Engineer: What chemical problem does this site pose for a binder?

Analyst: It is mixed. The target, trans-aconitate 2-methyltransferase from Rhodobacterales, offers a greasy surface built from residues such as Phe5, Leu6, Phe20, Tyr21, Trp24 and Tyr28. Charged groups lie around it, including Arg3, Glu18, Glu160 and Arg191. A binder has to cover the nonpolar part without leaving charges unpaired. Every structure and every binding outcome we discuss comes from a prediction model, not from an experiment.

Engineer: These are the two chains, and the second is the first parent sequence.

Target: MTRKFLDNVYDHIGKGIETFYDDWADTYEAEVGENGYVTPARCARALAAHLADKAAPVLDFGCGTGLSGKALRANGLTTLDGMDLSKEMLAKARAKNLYRSLHQIAADTPLPFETGTYSAIAAIGVIGPGAAPLDLFDTLLAKLAPSGLFVLSFNDHALEDPAYAAKVTACAEAGSMRVLEQEHGPHLPARNINSTAYLLEKL

Starting binder: MGFFWRRKKLSREEVRALAIEALEAVEANGDPDEIHRLLFAVLDQNPEKNFGFGDPFYSYTRQGDEEDRELALLFLRVLIEEYS

The predicted pose of the binder on its target:
């Protein structure tokens, strides 16, 4: 998959960066889609196991092309909103017809919803190096009312930095949330990269 | 409520210079830790567009994957041209 992208994209140096990013978005979905990206299924199973009302509103934060939304719906969660920075990713997510609503967000603006709007927030494959900063953990947790659920993952790269696991431990010790599930397992087996899935409850 | 996606903001000229430094290090097969630092510093400058490159760049710098090295070269060359 990456080889096909590399072979076709050497022409892109002269065609502009928007074409490169469009082609990358297509390659990304093919690379991480049905052929090996398992973290969405792991997180969706965990959330569905603990969210009693399957019609409760769930935010798929950093939804990308909608692979996480697909996993969430496959586990019976029926009221999904999605948010992402990338309009190219959101266009692909919209085509899947999985979400009640989709919103493009900006990195430098407040999140466009009130605390307690969602019974659960998912941030699957969102927080880590090359992606959203660790502070997003606190921002999303703060948007949940008590008893709200937060499902997220940290991949191997994130977990090389002890601060990521320590964030979860520190928040639990401070009493702001508790850990319902924590499971290390496959993320991208073809790249030999794993992830830890966390299911947390806001207190 | 504050929300931060970016760690620090560089001008387009500064991002381009960083990408050139990264490209030179990759082409020279330099120190993987330094290449890693440079690549992820570039990724952090435009997160809404740089989505999805983290895992392949990790595979390159930590696991030595040659196809992902080629992806890094292509990414940097396209960015340098655009920011010229």
């Amino acid at each position: 998959m990456t080889r096909k992208f590399l072979d076709n994209v050497y022409d892109h140096i002269g065609k502009g960066i928007e074409t490169f990013y469009d082609d990358w978005a297509d390659t990304y979905e093919a690379e991480v889609g049905e052929n090996g990206y398992v973290t969405p299924a792991r997180c969706a199973r965990a959330l569905a196991a603990h969210l009693a009302d399957k019609a409760a509103p769930v935010l798929d934060f950093g939804c990308g092309t909608g692979l996480s939304g697909k996993a969430l719906r496959a586990n019976g969660l029926t009221t999904l909103d999605g948010m992402d920075l990338s309009k190219e990713m959101l266009a692909k997510a919209r085509a899947k017809n999985l979400y009640r609503s989709l919103h493009q967000i900006a990195a430098d603006t407040p999140l466009p919803f009130e605390t307690g709007t969602y019974s659960a927030i998912a941030a699957i494959g969102v927080i880590g190096p090359g992606a959203a900063p660790l502070d997003l953990f606190d921002t999303l947790l703060a948007k949940l009312a008590p008893s709200g659920l937060f499902v997220l993952s940290f991949n191997d790269h994130a977990l090389e930095d002890p601060a990521y696991a320590a964030k979860v431990t520190a928040c639990a010790e401070a009493g702001s949330m508790r850990v319902l599930e924590q499971e290390h397992g496959p993320h991208l087996p073809a790249r030999n990269i794993n992830s830890t899935a966390y299911l947390l409850e806001k207190l | 409520m504050g929300f931060f996606w970016r760690r620090k903001k560089l001008s387009r000229e500064e991002v381009r210079a960083l990408a050139i430094e990264a490209l030179e290090a990759v082409e020279a097969n330099g120190d993987p830790d330094e290449i890693h630092r440079l690549l992820f510093a570039v990724l952090d400058q435009n997160p809404e567009k740089n989505f999805g490159f983290g895992d392949p760049f990790y595979s390159y710098t930590r696991q030595g994957d040659e196809e992902d090295r080629e992806l890094a070269l292509l990414f940097l060359r396209v960015l340098i041209e655009e920011y010229s």

Engineer: The first design carries Arg6→His, in the binder's N-terminal loop. Arg6 has no lasting contact with the target. Might the variant be expected to bind more poorly?

Analyst: No; predicted binding is similar, so the parent sequence stays. His6 only grazes the target's Asp135. A residue that makes so little contact before and after probably has little to change.

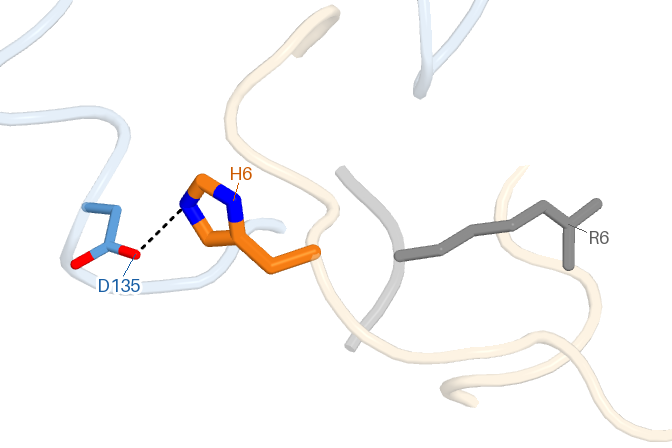
Close-up of Arg6→His near the target's Asp135, with the old side chain in gray, the new one in orange and the target in blue. Each close-up shows one of several predicted models, with close polar atoms joined by dashes; the text goes by what most predictions agree on, which may be fewer bonds.

Engineer: Next come Lys49→Arg and Asp55→Ala together, both on helix 3. Lys49 forms salt bridges with the target's Glu18 and Glu88 and touches Tyr21. Asp55 hydrogen-bonds to the target's Asn155 and His187 and rests against Leu188 and Ile193. Can the pair be regarded as beneficial?

Analyst: No, the model calls it inconsequential, and the parent sequence is kept. Arg49 holds only Tyr21, and Ala55 lightly touches Leu188, Arg191 and Ile193. Elsewhere, the binder's Ser59 and Asp68 gain hydrogen bonds to the target's Arg191 and Thr2, which may offset the losses.

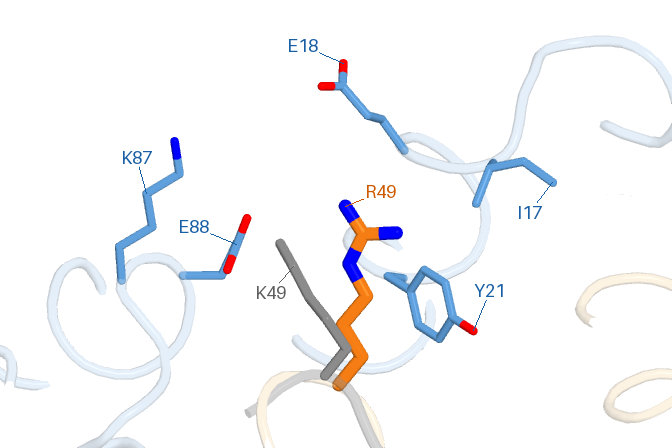
Close-up of Lys49→Arg with the target's Ile17, Glu18, Tyr21, Lys87 and Glu88.

Engineer: Now Phe3→Tyr, in the N-terminal loop. Phe3 sits against the target's Ala107, Leu111, Leu136 and Thr139. Tell me whether it leaves the binder predicted to bind better or worse than the parent sequence.

Analyst: Neither; predicted binding looks about equal, and the parent sequence stands. Tyr3 makes only light contact with the target's Asp108, Thr109 and Thr139. The neighboring Phe4 now reaches Phe61, Leu85 and Ala107, so it may make up for the nonpolar contact that Tyr3 gives up.

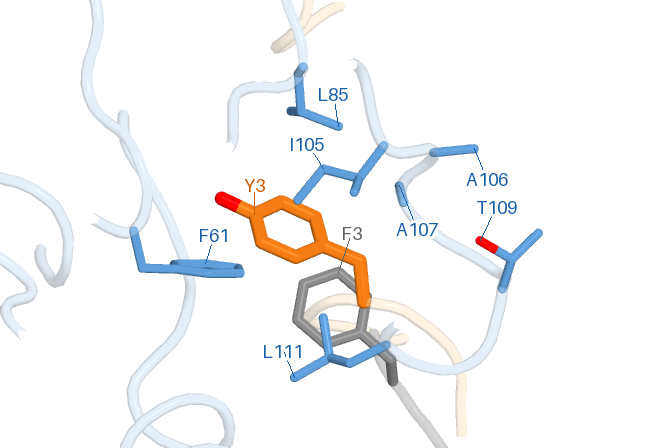
Close-up of Phe3→Tyr with the target's Phe61, Leu85, Ile105, Ala106, Ala107, Thr109 and Leu111.

Engineer: The next design pairs Phe51→Gln on helix 3 with Phe75→Met on helix 4. Phe51 contacts the target's Tyr28, Gly64 and Met89, and its backbone hydrogen-bonds to Trp24. Phe75 contacts Phe20. Is predicted binding lost?

Analyst: No, the prediction is that it's preserved, with no gain, so the parent sequence remains. Gln51 keeps the backbone bond and Met89, gives up Tyr28 and Gly64, and adds a hydrogen bond to the target's Asp84. Met75 stays on Phe20, plausibly because methionine is also nonpolar.

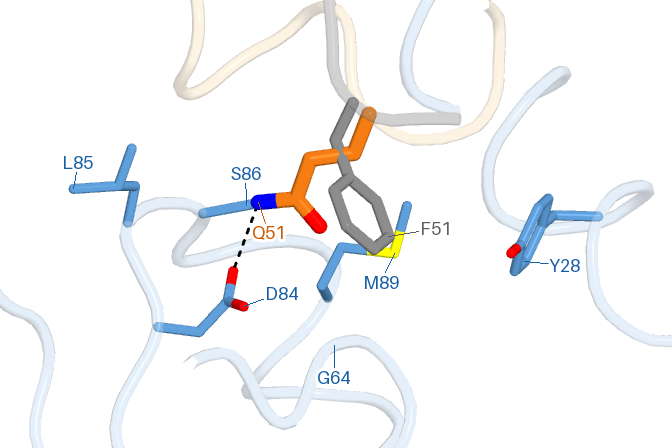
Close-up of Phe51→Gln with the target's Tyr28, Gly64, Asp84, Leu85, Ser86 and Met89.

Engineer: Asp55→Gln comes with Glu67→Phe, at the start of helix 4. Asp55 has the contacts you already know. Glu67 makes a salt bridge with the target's Arg3 and lies along it. Is this a design I'd regret ordering, binding-wise?

Analyst: Probably; predicted binding gets worse, and the parent sequence is retained. Gln55 keeps only Leu188 and loses both hydrogen bonds. Phe67 touches Thr2, Arg3 and Leu6 but cannot pair with Arg3's charge. Either loss may contribute, and this design cannot separate them. Ala55 also lost those hydrogen bonds, in a pair with no predicted cost.

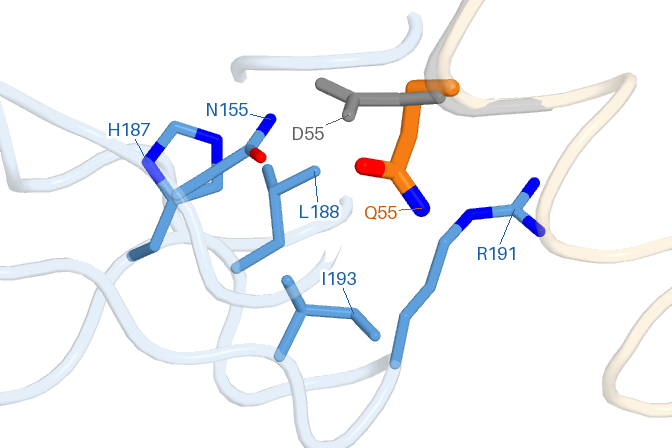
Close-up of Asp55→Gln with the target's Asn155, His187, Leu188, Arg191 and Ile193.

Engineer: Then Glu67→Asp alone, with the same salt bridge to the target's Arg3 at stake. After it, how well is this binder predicted to bind?

Analyst: Probably about as well as before, so the parent sequence doesn't change. Asp67 keeps the salt bridge and also reaches Thr2. The likely reason is that the shorter side chain carries the same negative charge.

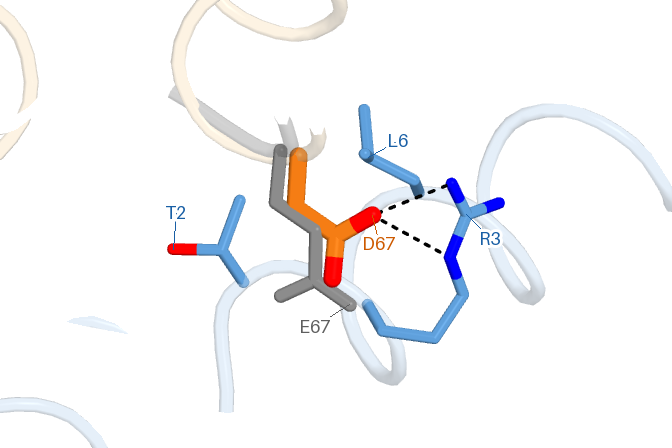
Close-up of Glu67→Asp with the target's Thr2, Arg3 and Leu6.

Engineer: Glu81→Lys is near the end of helix 4, where Glu81 has only a slight contact with the target's Ile13. Might this variant be expected to bind more poorly?

Analyst: No; predicted binding should be similar, and the parent sequence holds. Lys81 rests on Ile13 and hydrogen-bonds to its backbone. Meanwhile Phe3 trades the target's Leu111 and Leu136 for Asp108, Thr109 and Pro110, a more polar setting that may cancel the gain.

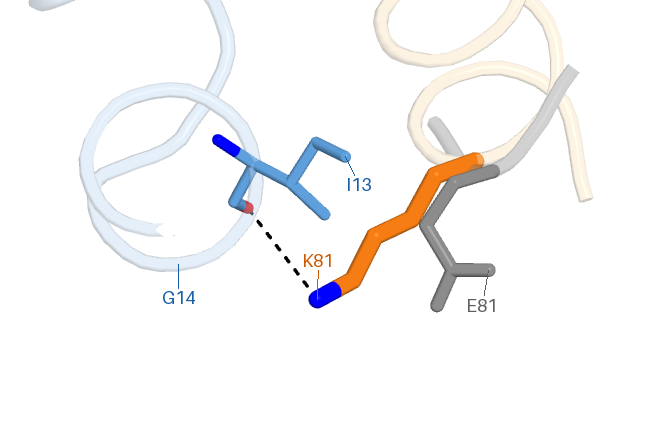
Close-up of Glu81→Lys with the target's Ile13 and Gly14.

Engineer: The next design swaps two aromatics, Trp5→Met in the N-terminal loop and Tyr58→Asn on helix 3. Trp5 covers the target's Leu85, Ala107 and Ala132. Tyr58 lies against His157, Glu160 and Ile193 and hydrogen-bonds to Glu160. Can the pair be regarded as beneficial?

Analyst: No, it is predicted to be detrimental, and the parent sequence stays. Met5 has no stable partner on the target, and Asn58 keeps only a hydrogen bond to His157. The drop probably reflects lost aromatic surface, though the two mutations can't be judged apart.

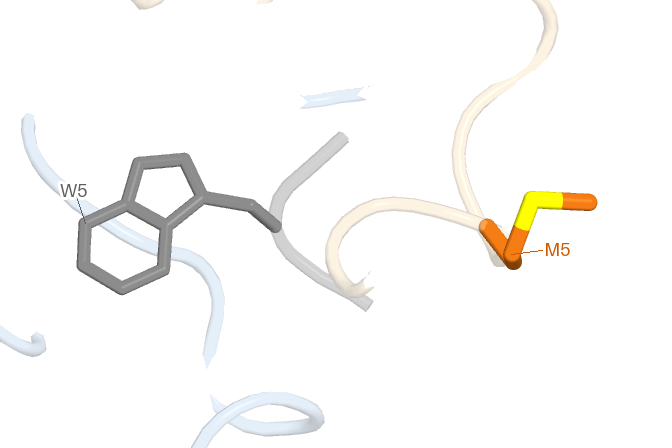
Close-up of Trp5→Met, with no target residue close enough to be drawn.

Engineer: Glu67→Ile and Glu82→Ile, both on helix 4, come as a pair. Glu67 pairs with the target's Arg3, and Glu82 leans on Ile17. Does the model leave this binder better or worse than the parent sequence?

Analyst: Far worse, by prediction, so the parent sequence is kept. The model doesn't settle on a dependable placement for this binder, so there are no new contacts to interpret. They can't explain the fall or assign it to either isoleucine.

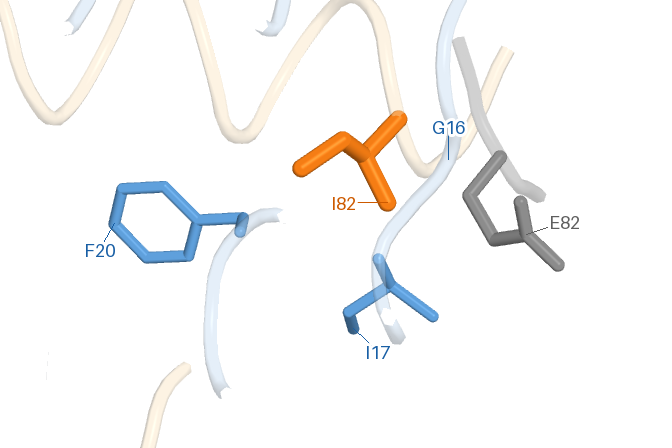
Close-up of Glu82→Ile with the target's Gly16, Ile17 and Phe20.

Engineer: Lys49→Tyr now arrives with Gly52→Ala, one helix turn along. Lys49 has its salt bridges to the target's Glu18 and Glu88 and its contact with Tyr21. Gly52 only brushes Trp24 and Tyr28. Is predicted binding lost?

Analyst: No, it's predicted to be gained, and this design becomes the parent sequence. Tyr49 rests on the target's Ile17 and Tyr21. Ala52 touches Tyr21, Ala25 and Tyr28, while its backbone hydrogen-bonds to Trp24. The added nonpolar contact probably helps, but the pair shares the credit.

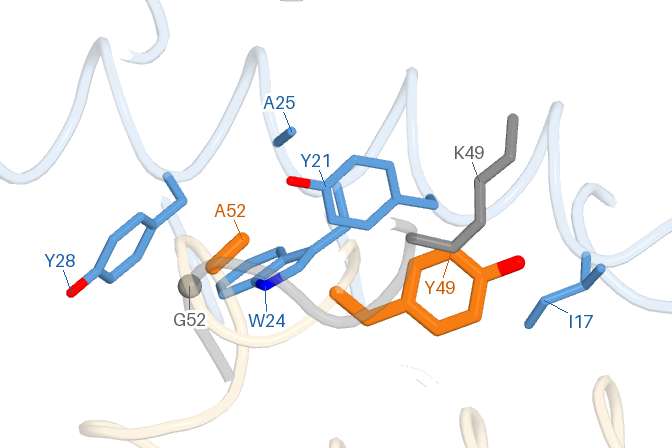
Close-up of Lys49→Tyr and Gly52→Ala with the target's Ile17, Tyr21, Trp24, Ala25 and Tyr28.

Engineer: On that new parent sequence, Leu74→Ile is in the middle of helix 4. Leu74 contacts the target's Val9, His12 and Phe20. Would I regret ordering it, binding-wise?

Analyst: Not really; predicted binding is unchanged, and the parent sequence stays. Ile74 keeps Val9 and Phe20 and lets go of His12. The two side chains are equally large and both nonpolar, which probably explains the tolerance.

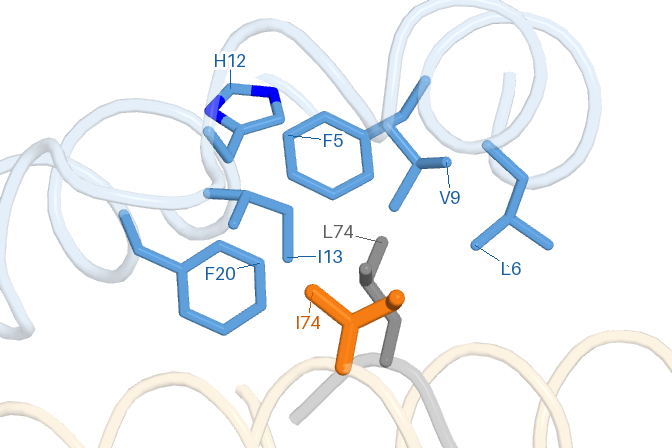
Close-up of Leu74→Ile with the target's Phe5, Leu6, Val9, His12, Ile13 and Phe20.

Engineer: Glu67→Lys reverses the charge facing the target's Arg3, where Glu67 has its salt bridge. After it, how well is the binder predicted to bind?

Analyst: Probably about as well as before, so the parent sequence is unchanged. The salt bridge is gone, and Lys67 makes only faint contact with Thr2, Arg3 and Leu6. The contacts don't explain why placing two positive charges together costs nothing.

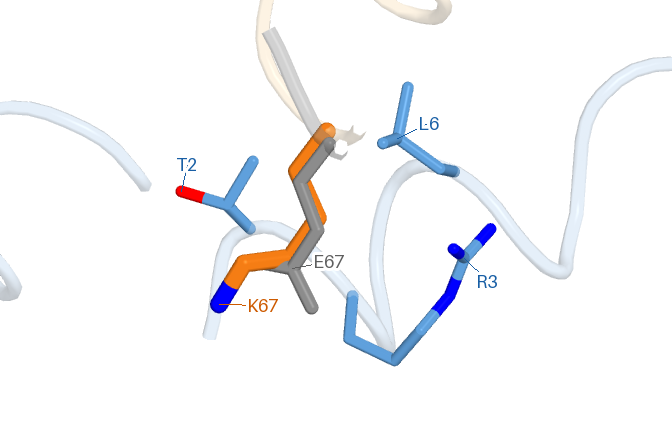
Close-up of Glu67→Lys with the target's Thr2, Arg3 and Leu6.

Engineer: Glu70→Tyr is one turn further along helix 4. Glu70 also forms a salt bridge with the target's Arg3 and touches Leu6. Might this variant be expected to bind more poorly?

Analyst: No; predicted binding should be similar, and the parent sequence remains. Tyr70 gives up the salt bridge but lies against Leu6 and Val9. Its aromatic contact may compensate for the lost charge pairing.

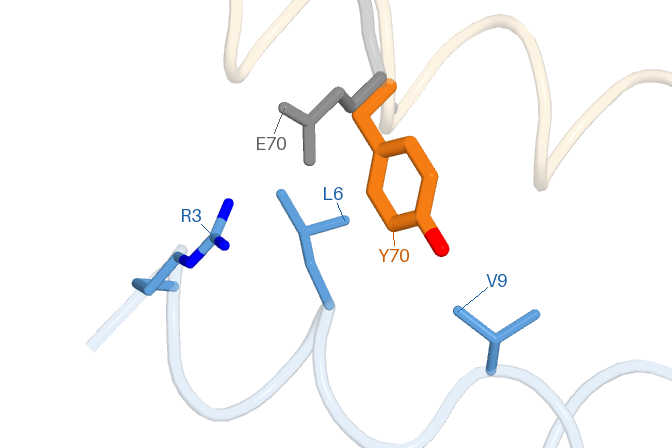
Close-up of Glu70→Tyr with the target's Arg3, Leu6 and Val9.

Engineer: His36→Asp is on helix 2, where His36 hydrogen-bonds to the target's His157 and rests against it. Can it be regarded as beneficial?

Analyst: Yes, it is predicted to be beneficial, and it becomes the parent sequence. Asp36 keeps the hydrogen bond to His157 with a smaller side chain. An acid may suit a histidine partner better than a second histidine does.

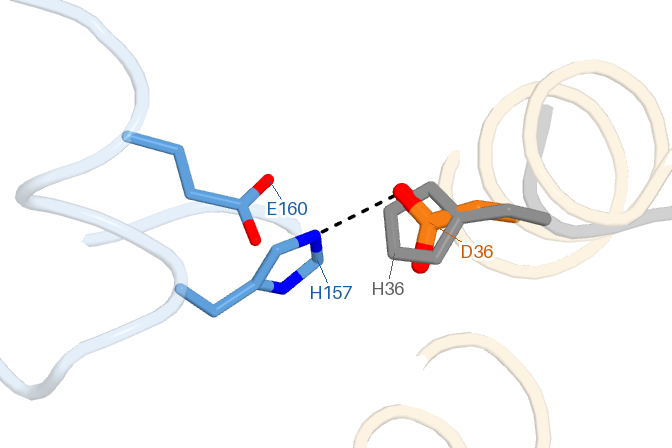
Close-up of His36→Asp with the target's His157 and Glu160.

Engineer: With Asp36 in place, consider Arg7→Tyr in the N-terminal loop. Arg7 hydrogen-bonds to the backbone of the target's Ala131 and touches Pro133. Is it predicted to be better or worse than the parent sequence?

Analyst: Neither; predicted binding looks about equal, so the parent sequence stands. Tyr7 loses the hydrogen bond but stays on Pro133, where an aromatic ring may make up the difference.

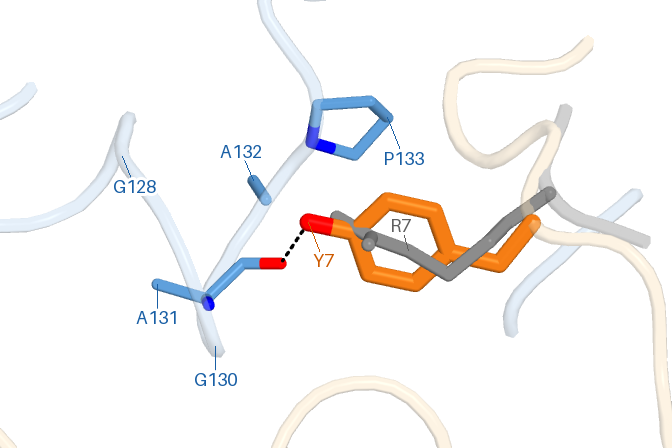
Close-up of Arg7→Tyr with the target's Gly128, Gly130, Ala131, Ala132 and Pro133.

Engineer: So which sequence is the overall best?

Analyst: The one carrying His36→Asp, Lys49→Tyr and Gly52→Ala. It is predicted to bind far better than the starting binder.

Final binder: MGFFWRRKKLSREEVRALAIEALEAVEANGDPDEIDRLLFAVLDQNPEYNFAFGDPFYSYTRQGDEEDRELALLFLRVLIEEYS

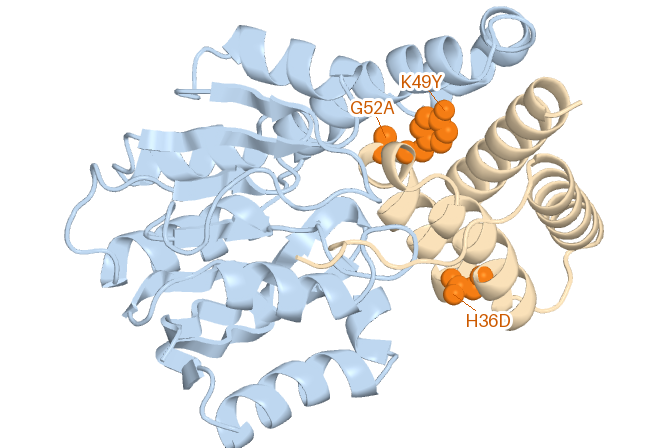
The whole final complex, with the target in pale blue, the binder in pale orange and the side chains that differ from the start as orange spheres.

Engineer: What does this target want from a binder?

Analyst: The predictions favor nonpolar and aromatic side chains on the middle of the binder's helix 3. Tyr49 and Ala52 meet the target's Ile17, Tyr21, Ala25 and Tyr28 there, though they were only tried together. Phe53 sits between them and Pro56 in the same region, untested. On helix 4, position 74 wants a nonpolar residue, and leucine or isoleucine will do.

Engineer: And the polar positions?

Analyst: Position 36 favors an acid facing the target's His157, the clearest single lesson here. Position 67 accepts Glu, Asp or even Lys, so its salt bridge to Arg3 looks dispensable. Phe and Ile there appear only in pairs predicted to do worse, which makes nonpolar residues suspect but not proven harmful. Asp55 is just as unsettled, since Ala and Gln fared differently in different company.

Engineer: What should I avoid?

Analyst: Avoid stripping the aromatics from positions 5 and 58 together, and avoid putting isoleucine at 67 and 82 together. Don't count on a new contact to improve binding either: Lys81 gains a hydrogen bond with no predicted benefit.